The target is a glycosyltransferase family 2 protein from Actinomycetota.

Target sequence: MADVDILMATYNGQNYICEQIKSLQAQSYENWELLISDDCSSDNTLDIVSQFSEQDARIRIVSKGTRFGSAKSNFLYLLSQAKSPYVMFCDQDDVWLPNKIEISLDRIQSIEKSHEGNVPCLVFTDMTVVDSDLNIIDDSFTSYSNINPLRTSFSHMLAQSVGAGCTMMINKAATDLARIGGTNENIIMHDWWLCIICSAFGAIDYVDKSTSLYRQHSANDVGAIRFSLLCWAKQIGTFKYRQAAISKQAEYFEEVFNELLSDNQRGIVKYCANACKGSPVQNFTNLIKSKAWKSGTRKIGQIIAVIDCGFHSNI

Starting minibinder sequence: MLDELFDSIVGILGPLGAVLFKADGIDPSRFLPRLRRAMRNDDDDDAFYDLFFQDPPYSYRRWRRRY

This is the structural model for those sequences.
């Protein structure tokens, strides 16, 4: 049995998946297993991963031909298949630096030793943002995304995820807790769900090192220019739907983990769950009481969203 | 032209934004160039969204574009 299960969801990734898998094969820490679940790719993705699986016993295709329809569903399925003490999530189009597994494993084991009992632990790192050809756009994803990765409290994680799933390692205790929630429409994303779990019941730690090259694809070539203010108005109009999804995730979290929550945590999550269900004033009051604030200027967007929910029925 | 719009946004949000970023330990100095480039080139539609909301996680947005 490997020490680390690396979970890779695939969907039409033929252009970059070979380079991604080779970066796993080049890891300094060798005792891992790659579990691949393909979401009915129509390109050469399956042929490519099958060739790797035939040549490296650590690489297994655990699902093909099943349509998941979303990365969330596919990653939660993969998580249900994980058996190793530690789990990592892997996107199909990045490049892992050679010491990524070693760095994450050393840190998560150190955190486990510093905590009594078997608590859920999550470690996450920075990334280098690159274009399709691996040219550097920004040497820090956290700076590029305008976030503080040290804001890892339970109330903050209810409002905002600060780490990308492809930078995470979790232990078995975190995996076991995530399985209790199963697959549910109110889980926004597997990585965010794990951040909420580990902030509530265990430990989250940030390693201030880039461990991967994160590919950001871009291809813009049209010139219809009236869009700046209209695009912003449309984006602001979407905030209520996103905030409602956050409140529904908080509601589901309380439903699943109610008996594990402290009285303080239960209060926080209930206010967050109710921040989109009432009048504009009720929603704003619940947001304040939840203490579940996003970072920086994002608080303005939250206030707009909960008030907007109050003026619209059944978000 | 878009540089003037960017300067107006920074001028309006600058003092309030500085307070809000400082309160949460955020240094936007490397993000603001990303925002300016996105407005100039229209090649990063998410930069404005990331300024005022950033939900769901970056992995969700990345994967949703593929589906």
């Amino acid at each position: 049995m490997a020490d680390v299960d690396i979970l890779m969801a695939t969907y039409n990734g033929q252009n970059y998946i070979c380079e991604q898998i080779k970066s796993l094969q080049a890891q300094s820490y060798e005792n891992w297993e790659l579990l691949i679940s393909d979401d009915c790719s129509s390109d050469n993705t399956l042929d490519i991963v099958s060739q790797f699986s035939e040549q490296d016993a650590r690489i297994r295709i655990v699902s093909k031909g099943t349509r998941f329809g979303s990365a969330k569903s596919n990653f939660l399925y993969l998580l249900s298949q994980a058996k190793s003490p530690y789990v990592m999530f892997c996107d199909q189009d990045d490049v892992w630096l050679p010491n990524k597994i070693e760095i994450s494993l050393d840190r998560i084991q150190s955190i486990e030793k510093s905590h009594e009992g078997n608590v859920p632990c999550l470690v996450f790192t920075d990334m280098t943002v690159v274009d399709s050809d691996l040219n550097i756009i920004d040497d820090s994803f956290t700076s590029y995304s305008n976030i503080n990765p040290l804001r890892t409290s339970f109330s903050h994680m209810l409002a905002q995820s600060v780490g990308a799933g492809c930078t995470m390692m979790i232990n078995k205790a975190a995996t076991d807790l995530a399985r209790i929630g199963g697959t549910n429409e109110n889980i926004i994303m597997h990585d965010w769900w794990l951040c909420i779990i580990c902030s509530a019941f265990g430990a989250i730690d940030y390693v201030d090192k880039s461990t991967s090259l994160y590919r950001q694809h871009s291809a813009n070539d049209v010139g219809a220019i009236r869009f700046s203010l209209l695009c912003w108005a449309k984006q602001i109009g979407t905030f209520k739907y996103r905030q409602a999804a956050i409140s529904k995730q908080a509601e589901y979290f309380e439903e699943v983990f109610n008996e594990l929550l402290s009285d303080n945590q239960r209060g926080i999550v209930k206010y967050c769950a109710n921040a989109c269900k009432g009048s504009p004033v009720q929603n704003f009051t619940n947001l304040i009481k939840s203490k579940a604030w996003k970072s920086g200027t994002r608080k303005i967007g939250q206030i707009i969203a909960v008030i907007d929910c109050g003026f619209h029925s059944n978000i | 032209m878009l540089d003037e719009l960017f300067d107006s946004i920074v001028g309006i949000l600058g003092p309030l934004g500085a307070v809000l970023f400082k309160a949460d330990g955020i240094d936007p100095s490397r993000f603001l160039p990303r925002l300016r480039r996105a407005m100039r080139n229209d090649d990063d539609d998410d930069a404005f969204y990331d300024l005022f909301f950033q939900d769901p996680p970056y992995s969700y947005r990345r994967w949703r574009r593929r589906y």

All structures and binding changes here are computational predictions, not measurements.

## Mutant 1: F53Q+D55E

Binder loop residue F53 lies against target F239, I246 and their neighbours, while D55 touches target W192 and forms a salt bridge with K294. The predicted change in binding for F53Q+D55E is a decrease, so the parent sequence stays. Q53 makes hydrogen bonds but covers less surface, and E55 loses the salt bridge. Either loss could be responsible.

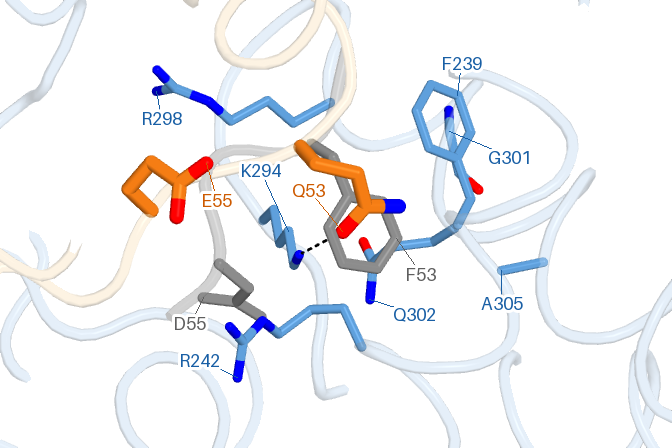
F53Q+D55E near target F239, R242 and K294, with old side chains gray, new ones orange and target residues blue. The close-ups each come from a single predicted structure, whose polar contacts are dashed; some don't hold up in repeat predictions, and the text doesn't count them.

## Mutant 2: F31E+D44Y

F31, in binder helix 2, rests on target N146, and binder loop residue D44 hydrogen-bonds to target Y144. With F31E+D44Y, the binder is predicted to rank below the parent sequence, which is retained. E31 hydrogen-bonds to target N146 and Y44 reaches target F227, but binder R30 loses its salt bridges to target D138 and D139. The new contacts apparently do not compensate.

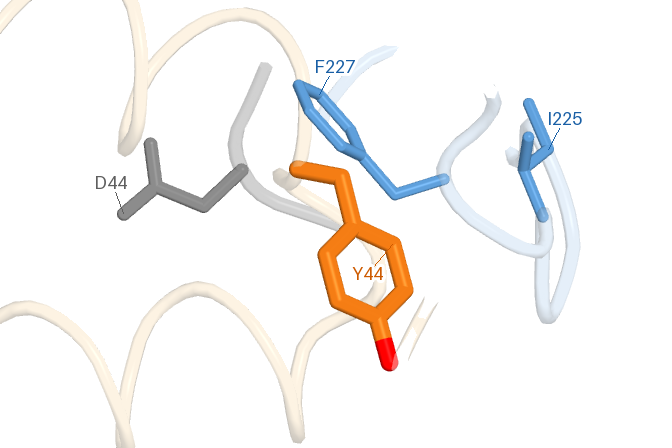
D44Y near target I225 and F227, with the old binder laid onto the new pose.

## Mutant 3: L16K+D43R

Binder L16, in helix 1, grazes target I300, and binder loop residue D43 grazes target N220. For binding, L16K+D43R is predicted to be detrimental and is dropped. Neither new side chain finds a firm partner, and such marginal contacts do not explain the decline.

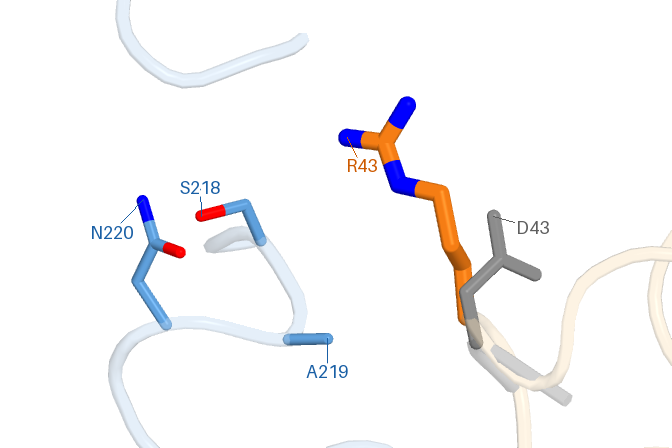
D43R beside target S218, A219 and N220.

## Mutant 4: M39L+Y60W

M39, in binder helix 2, sits against target W232, and Y60, in helix 4, against target M189. With M39L+Y60W built in, the binder is expected to be a tighter partner, and it becomes the parent sequence. L39 keeps its contact and adds a backbone hydrogen bond to target S228, while W60 spreads across target I188, M189 and W192. The larger ring plausibly buries more nonpolar surface, though neither mutation is tested alone.

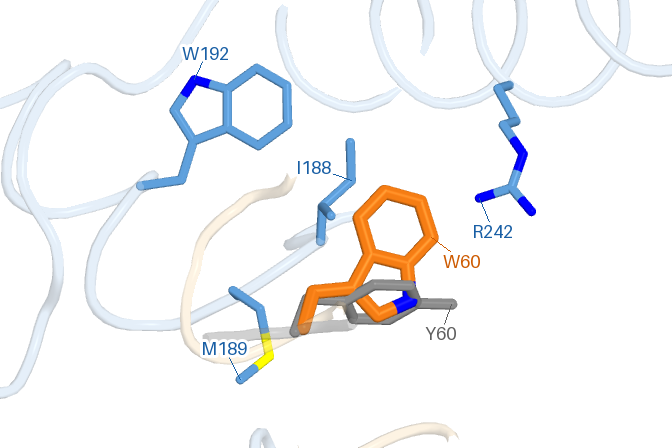
Y60W with target I188, M189, W192 and R242.

## Mutant 5: D42P+P56N

Binder loop residues D42 and P56 have no stable target contacts in the parent sequence. Computed binding increases with D42P+P56N, and both mutations carry forward. The pose shifts: P42 nestles against target R226, S228 and C231, with a backbone hydrogen bond to Q235, and N56 meets target S161. Binder L5, I9 and L39 also gather on target F227. Stiffening one loop and freeing another may permit a better overall fit.

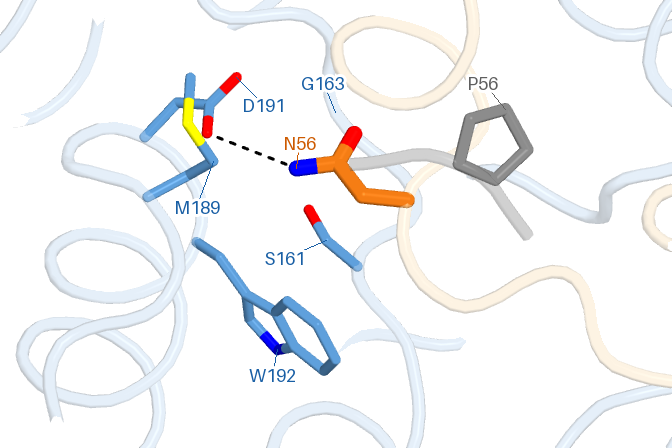
P56N among target S161, M189, D191 and W192.

## Mutant 6: D24N+G25A

D24, ending binder helix 1, forms salt bridges with target R151 and K299 and hydrogen-bonds to the G296 backbone. Binder G25 skims target N148. With D24N+G25A, the binder ranks far below the parent sequence in predicted binding, and the pair is discarded. N24 loses the salt bridges and the G296 bond despite its similar shape, suggesting that charge matters. Alanine may also strain a turn that suits glycine.

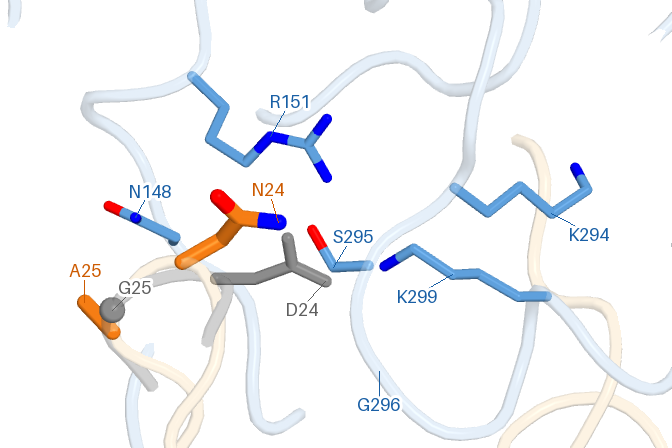
D24N+G25A near target N148, R151, G296 and K299.

## Mutant 7: R30N+R66H

Binder R30, in helix 2, pairs with target D138, and binder R66, in helix 4, with target D93. R30N+R66H is predicted to be roughly neutral, leaving the parent sequence in place. Both salt bridges disappear, while N30 gains a hydrogen bond to target N146. These bridges may contribute little, or new bonds may offset their loss.

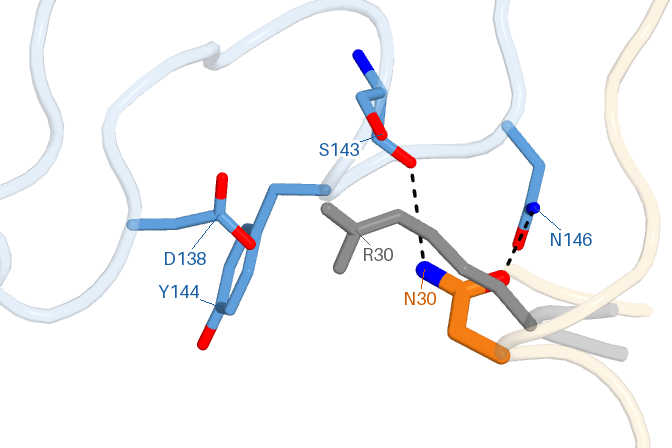
R30N with target D138, S143, Y144 and N146.

## Mutant 8: L2P+I9M

In binder helix 1, L2 brushes target F227 and I9 leans on it. Introducing L2P+I9M is expected to leave binding about the same, so the parent sequence stands. P2 has no lasting contact, and M9 meets target W232 instead. One hydrophobic contact seems to substitute for others, and proline is probably tolerable so near the chain's start.

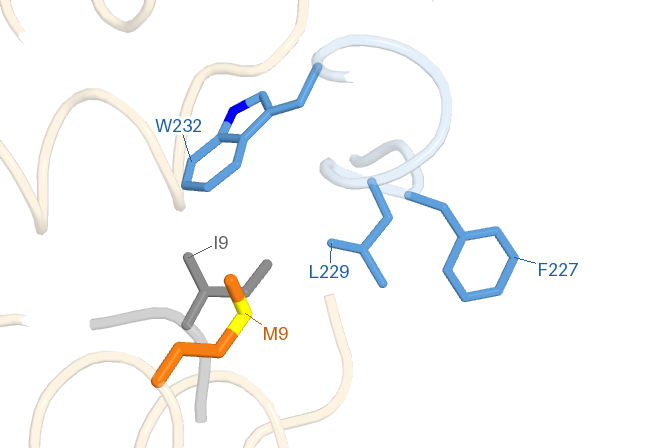
I9M near target F227, L229 and W232.

## Mutant 9: Y49A+Y58K

Y49, in binder helix 3, contacts target R242. Binder loop residue Y58 hydrogen-bonds to target D91 in a pocket that includes F141, A164 and Y214. The predicted effect of Y49A+Y58K is a large decrease in binding, and neither is kept. The mutant cannot be placed reliably on the target, so its contacts are unknown. Burying lysine's charge or removing the ring at position 49 could each be costly.

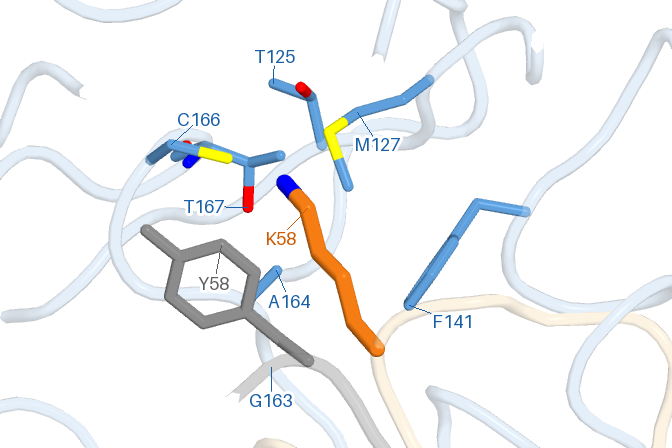
Y58K laid onto the earlier design's pose, near target F141, A164 and C166.

## Mutant 10: L2M+R62K

Binder L2 lightly touches target F227, while R62, in binder helix 4, forms salt bridges with target D91, D93 and D94. With L2M+R62K, the binder is predicted to rank alongside the parent sequence, which stays. M2 settles onto F227, and K62 preserves the bridges but loses a hydrogen bond to the target's R215 backbone. Positive charge appears to matter more here than arginine's shape.

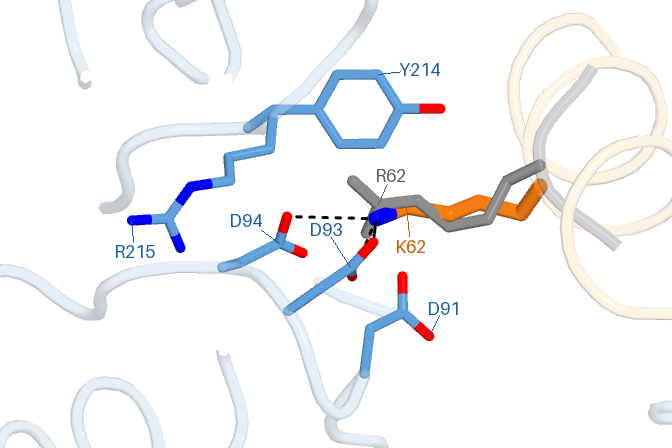
R62K with target D91, D93, D94, Y214 and R215.

## Mutant 11: G17Q+G25Y

G17, in binder helix 1, and G25, in the following loop, only just reach target T297 and N148, respectively. G17Q+G25Y is predicted to be strongly detrimental and is rejected. Neither larger residue gains a firm contact, while binder I9 leaves target F227 and binder N56 no longer rests on target S161. The glycines may allow close packing or a backbone turn, but the contacts alone do not explain so large a drop.

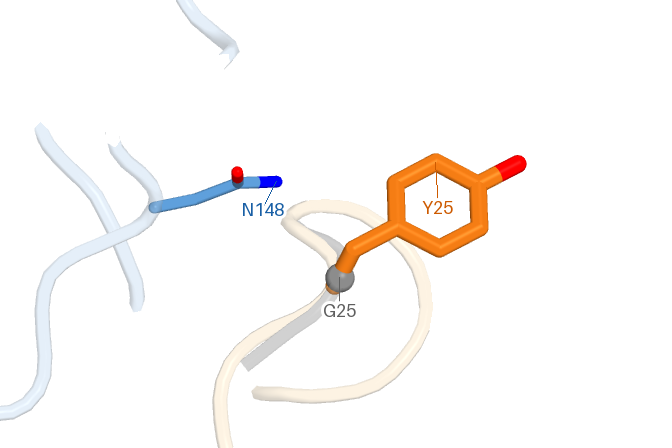
G25Y beside target N148.

## Mutant 12: F48N+F52L

In binder helix 3, F48 covers target W232, Q235, I236 and F239, and F52 lies against target F239 and T297. With F48N+F52L installed, the target is expected to find the binder a looser partner, so the parent sequence remains. N48 makes only glancing contacts, whereas L52 touches target I236 and F239 and keeps the backbone bond to G301. Lost aromatic coverage is a likely cause.

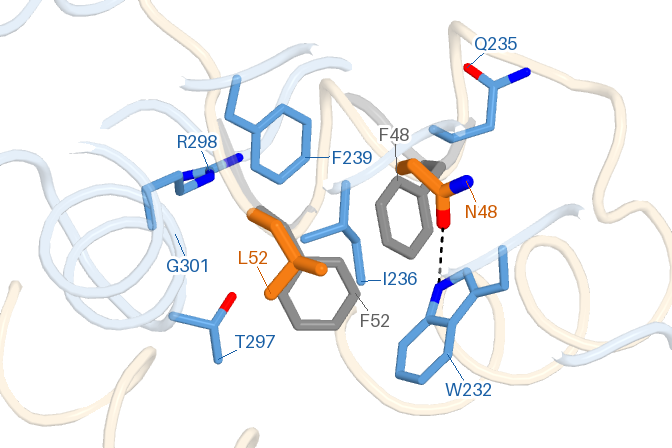
F48N+F52L near target W232, Q235, I236, F239 and G301.

## Mutant 13: D3E+Y58A

D3, in binder helix 1, has no persistent target contact, while binder Y58 fills the pocket lined by target D91, F141, A164, D191 and Y214. Modelled binding increases with D3E+Y58A, making this the parent sequence. E3 remains unengaged, and A58 touches only target F141 and A164, but binder D55 and N56 gain hydrogen bonds to target S161. A smaller residue may let the loop settle better. Tyrosine therefore looks dispensable here, which points to lysine or Y49A as the problem in mutant 9.

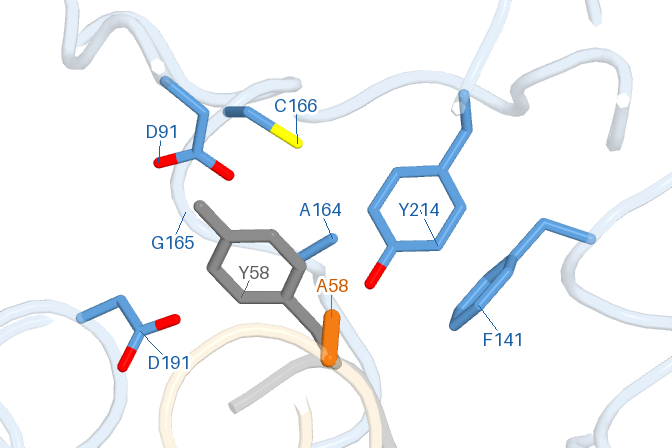
Y58A among target D91, F141, A164, D191 and Y214.

## Mutant 14: L20F+L39E

L20, in binder helix 1, fits against target G296, T297 and I300, and L39, in helix 2, against target W232. With L20F+L39E, predicted binding falls far below that of the parent sequence, which is kept. F20 loses its hold, E39 merely skims target F227, and binder helix 1 rearranges its contacts. The ring may be too bulky, and glutamate probably suits the nonpolar patch poorly.

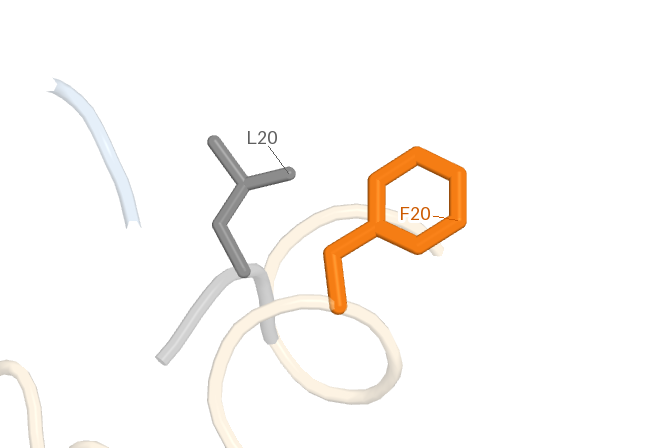
L20F with the old binder laid onto the new pose and no target residue close enough to draw.

## Mutant 15: F31L+D45A

Binder F31 now rests on target T297, while D45, in binder helix 3, grazes target Q235. For binding, F31L+D45A is computed to be highly detrimental and is not adopted. A45 remains marginal, L31 loses contact, and binder Q54 and D55 lose hydrogen bonds to target S145 and S161, respectively. The ring may brace the interface, or aspartate may stabilize the start of its helix.

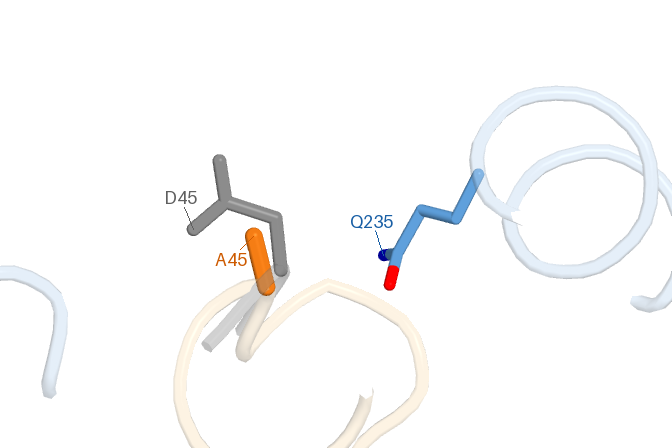
D45A beside target Q235.

## Mutant 16: E3R+F21I

In binder helix 1, E3 has no regular target partner, while F21 spans target N146, G296, T297 and R298. Adding E3R+F21I is expected to loosen binding, so the parent sequence is unchanged. R3 stays unengaged and I21 retains only target T297, suggesting that isoleucine cannot cover the surface the ring does.

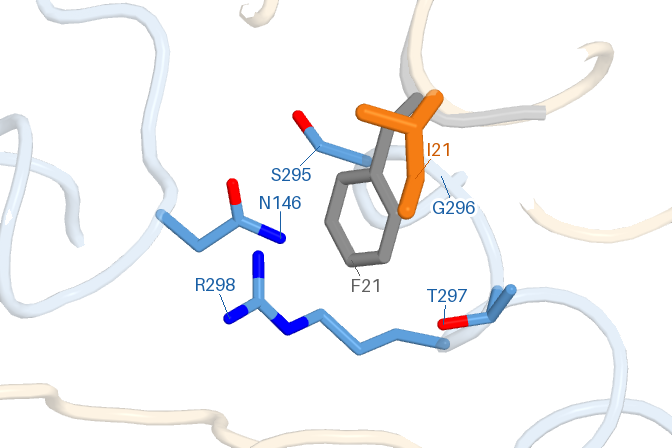
F21I near target N146, G296, T297 and R298.

## The final design and what the target favors

The best design is mutant 13, which carries D3E+M39L+D42P+P56N+Y58A+Y60W. It is predicted to bind far better than the starting sequence, with a confidently modelled interface.

Final sequence: MLEELFDSIVGILGPLGAVLFKADGIDPSRFLPRLRRALRNPDDDDAFYDLFFQDNPASWRRWRRRY

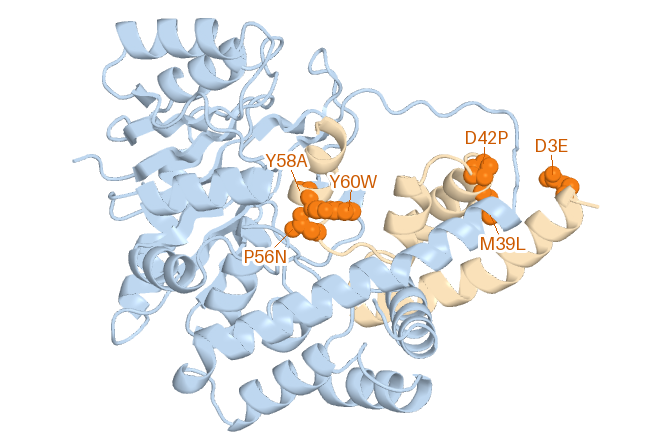
The final complex, with the target pale blue, the binder pale orange and side chains that differ from the start as orange spheres.

Because mutations come in pairs, preferences at single positions are inferences. The predictions favor phenylalanine at binder positions 48, 52 and 53, over the target surface around W232, I236 and F239, and at 21 and 31, beside target T297. They also favor leucine at binder positions 20 and 39, proline at 42, asparagine at 56, a small residue at 58 and tryptophan at 60, against target M189.

The favored charges are an acid at binder position 24, facing target R151 and K299, and arginine or lysine at 62, facing target D91, D93 and D94. Binder positions 2, 9, 30 and 66 tolerate the substitutions tried. Binder W63 and Y67 contact the region around target A71 but remain untested.

The predictions argue against shrinking the interface phenylalanines, enlarging binder L20, neutralizing D24, placing charge at 39 or 58, or replacing the glycines at 17 and 25. Binder D45, Y49 and D55 are also best retained until tested separately.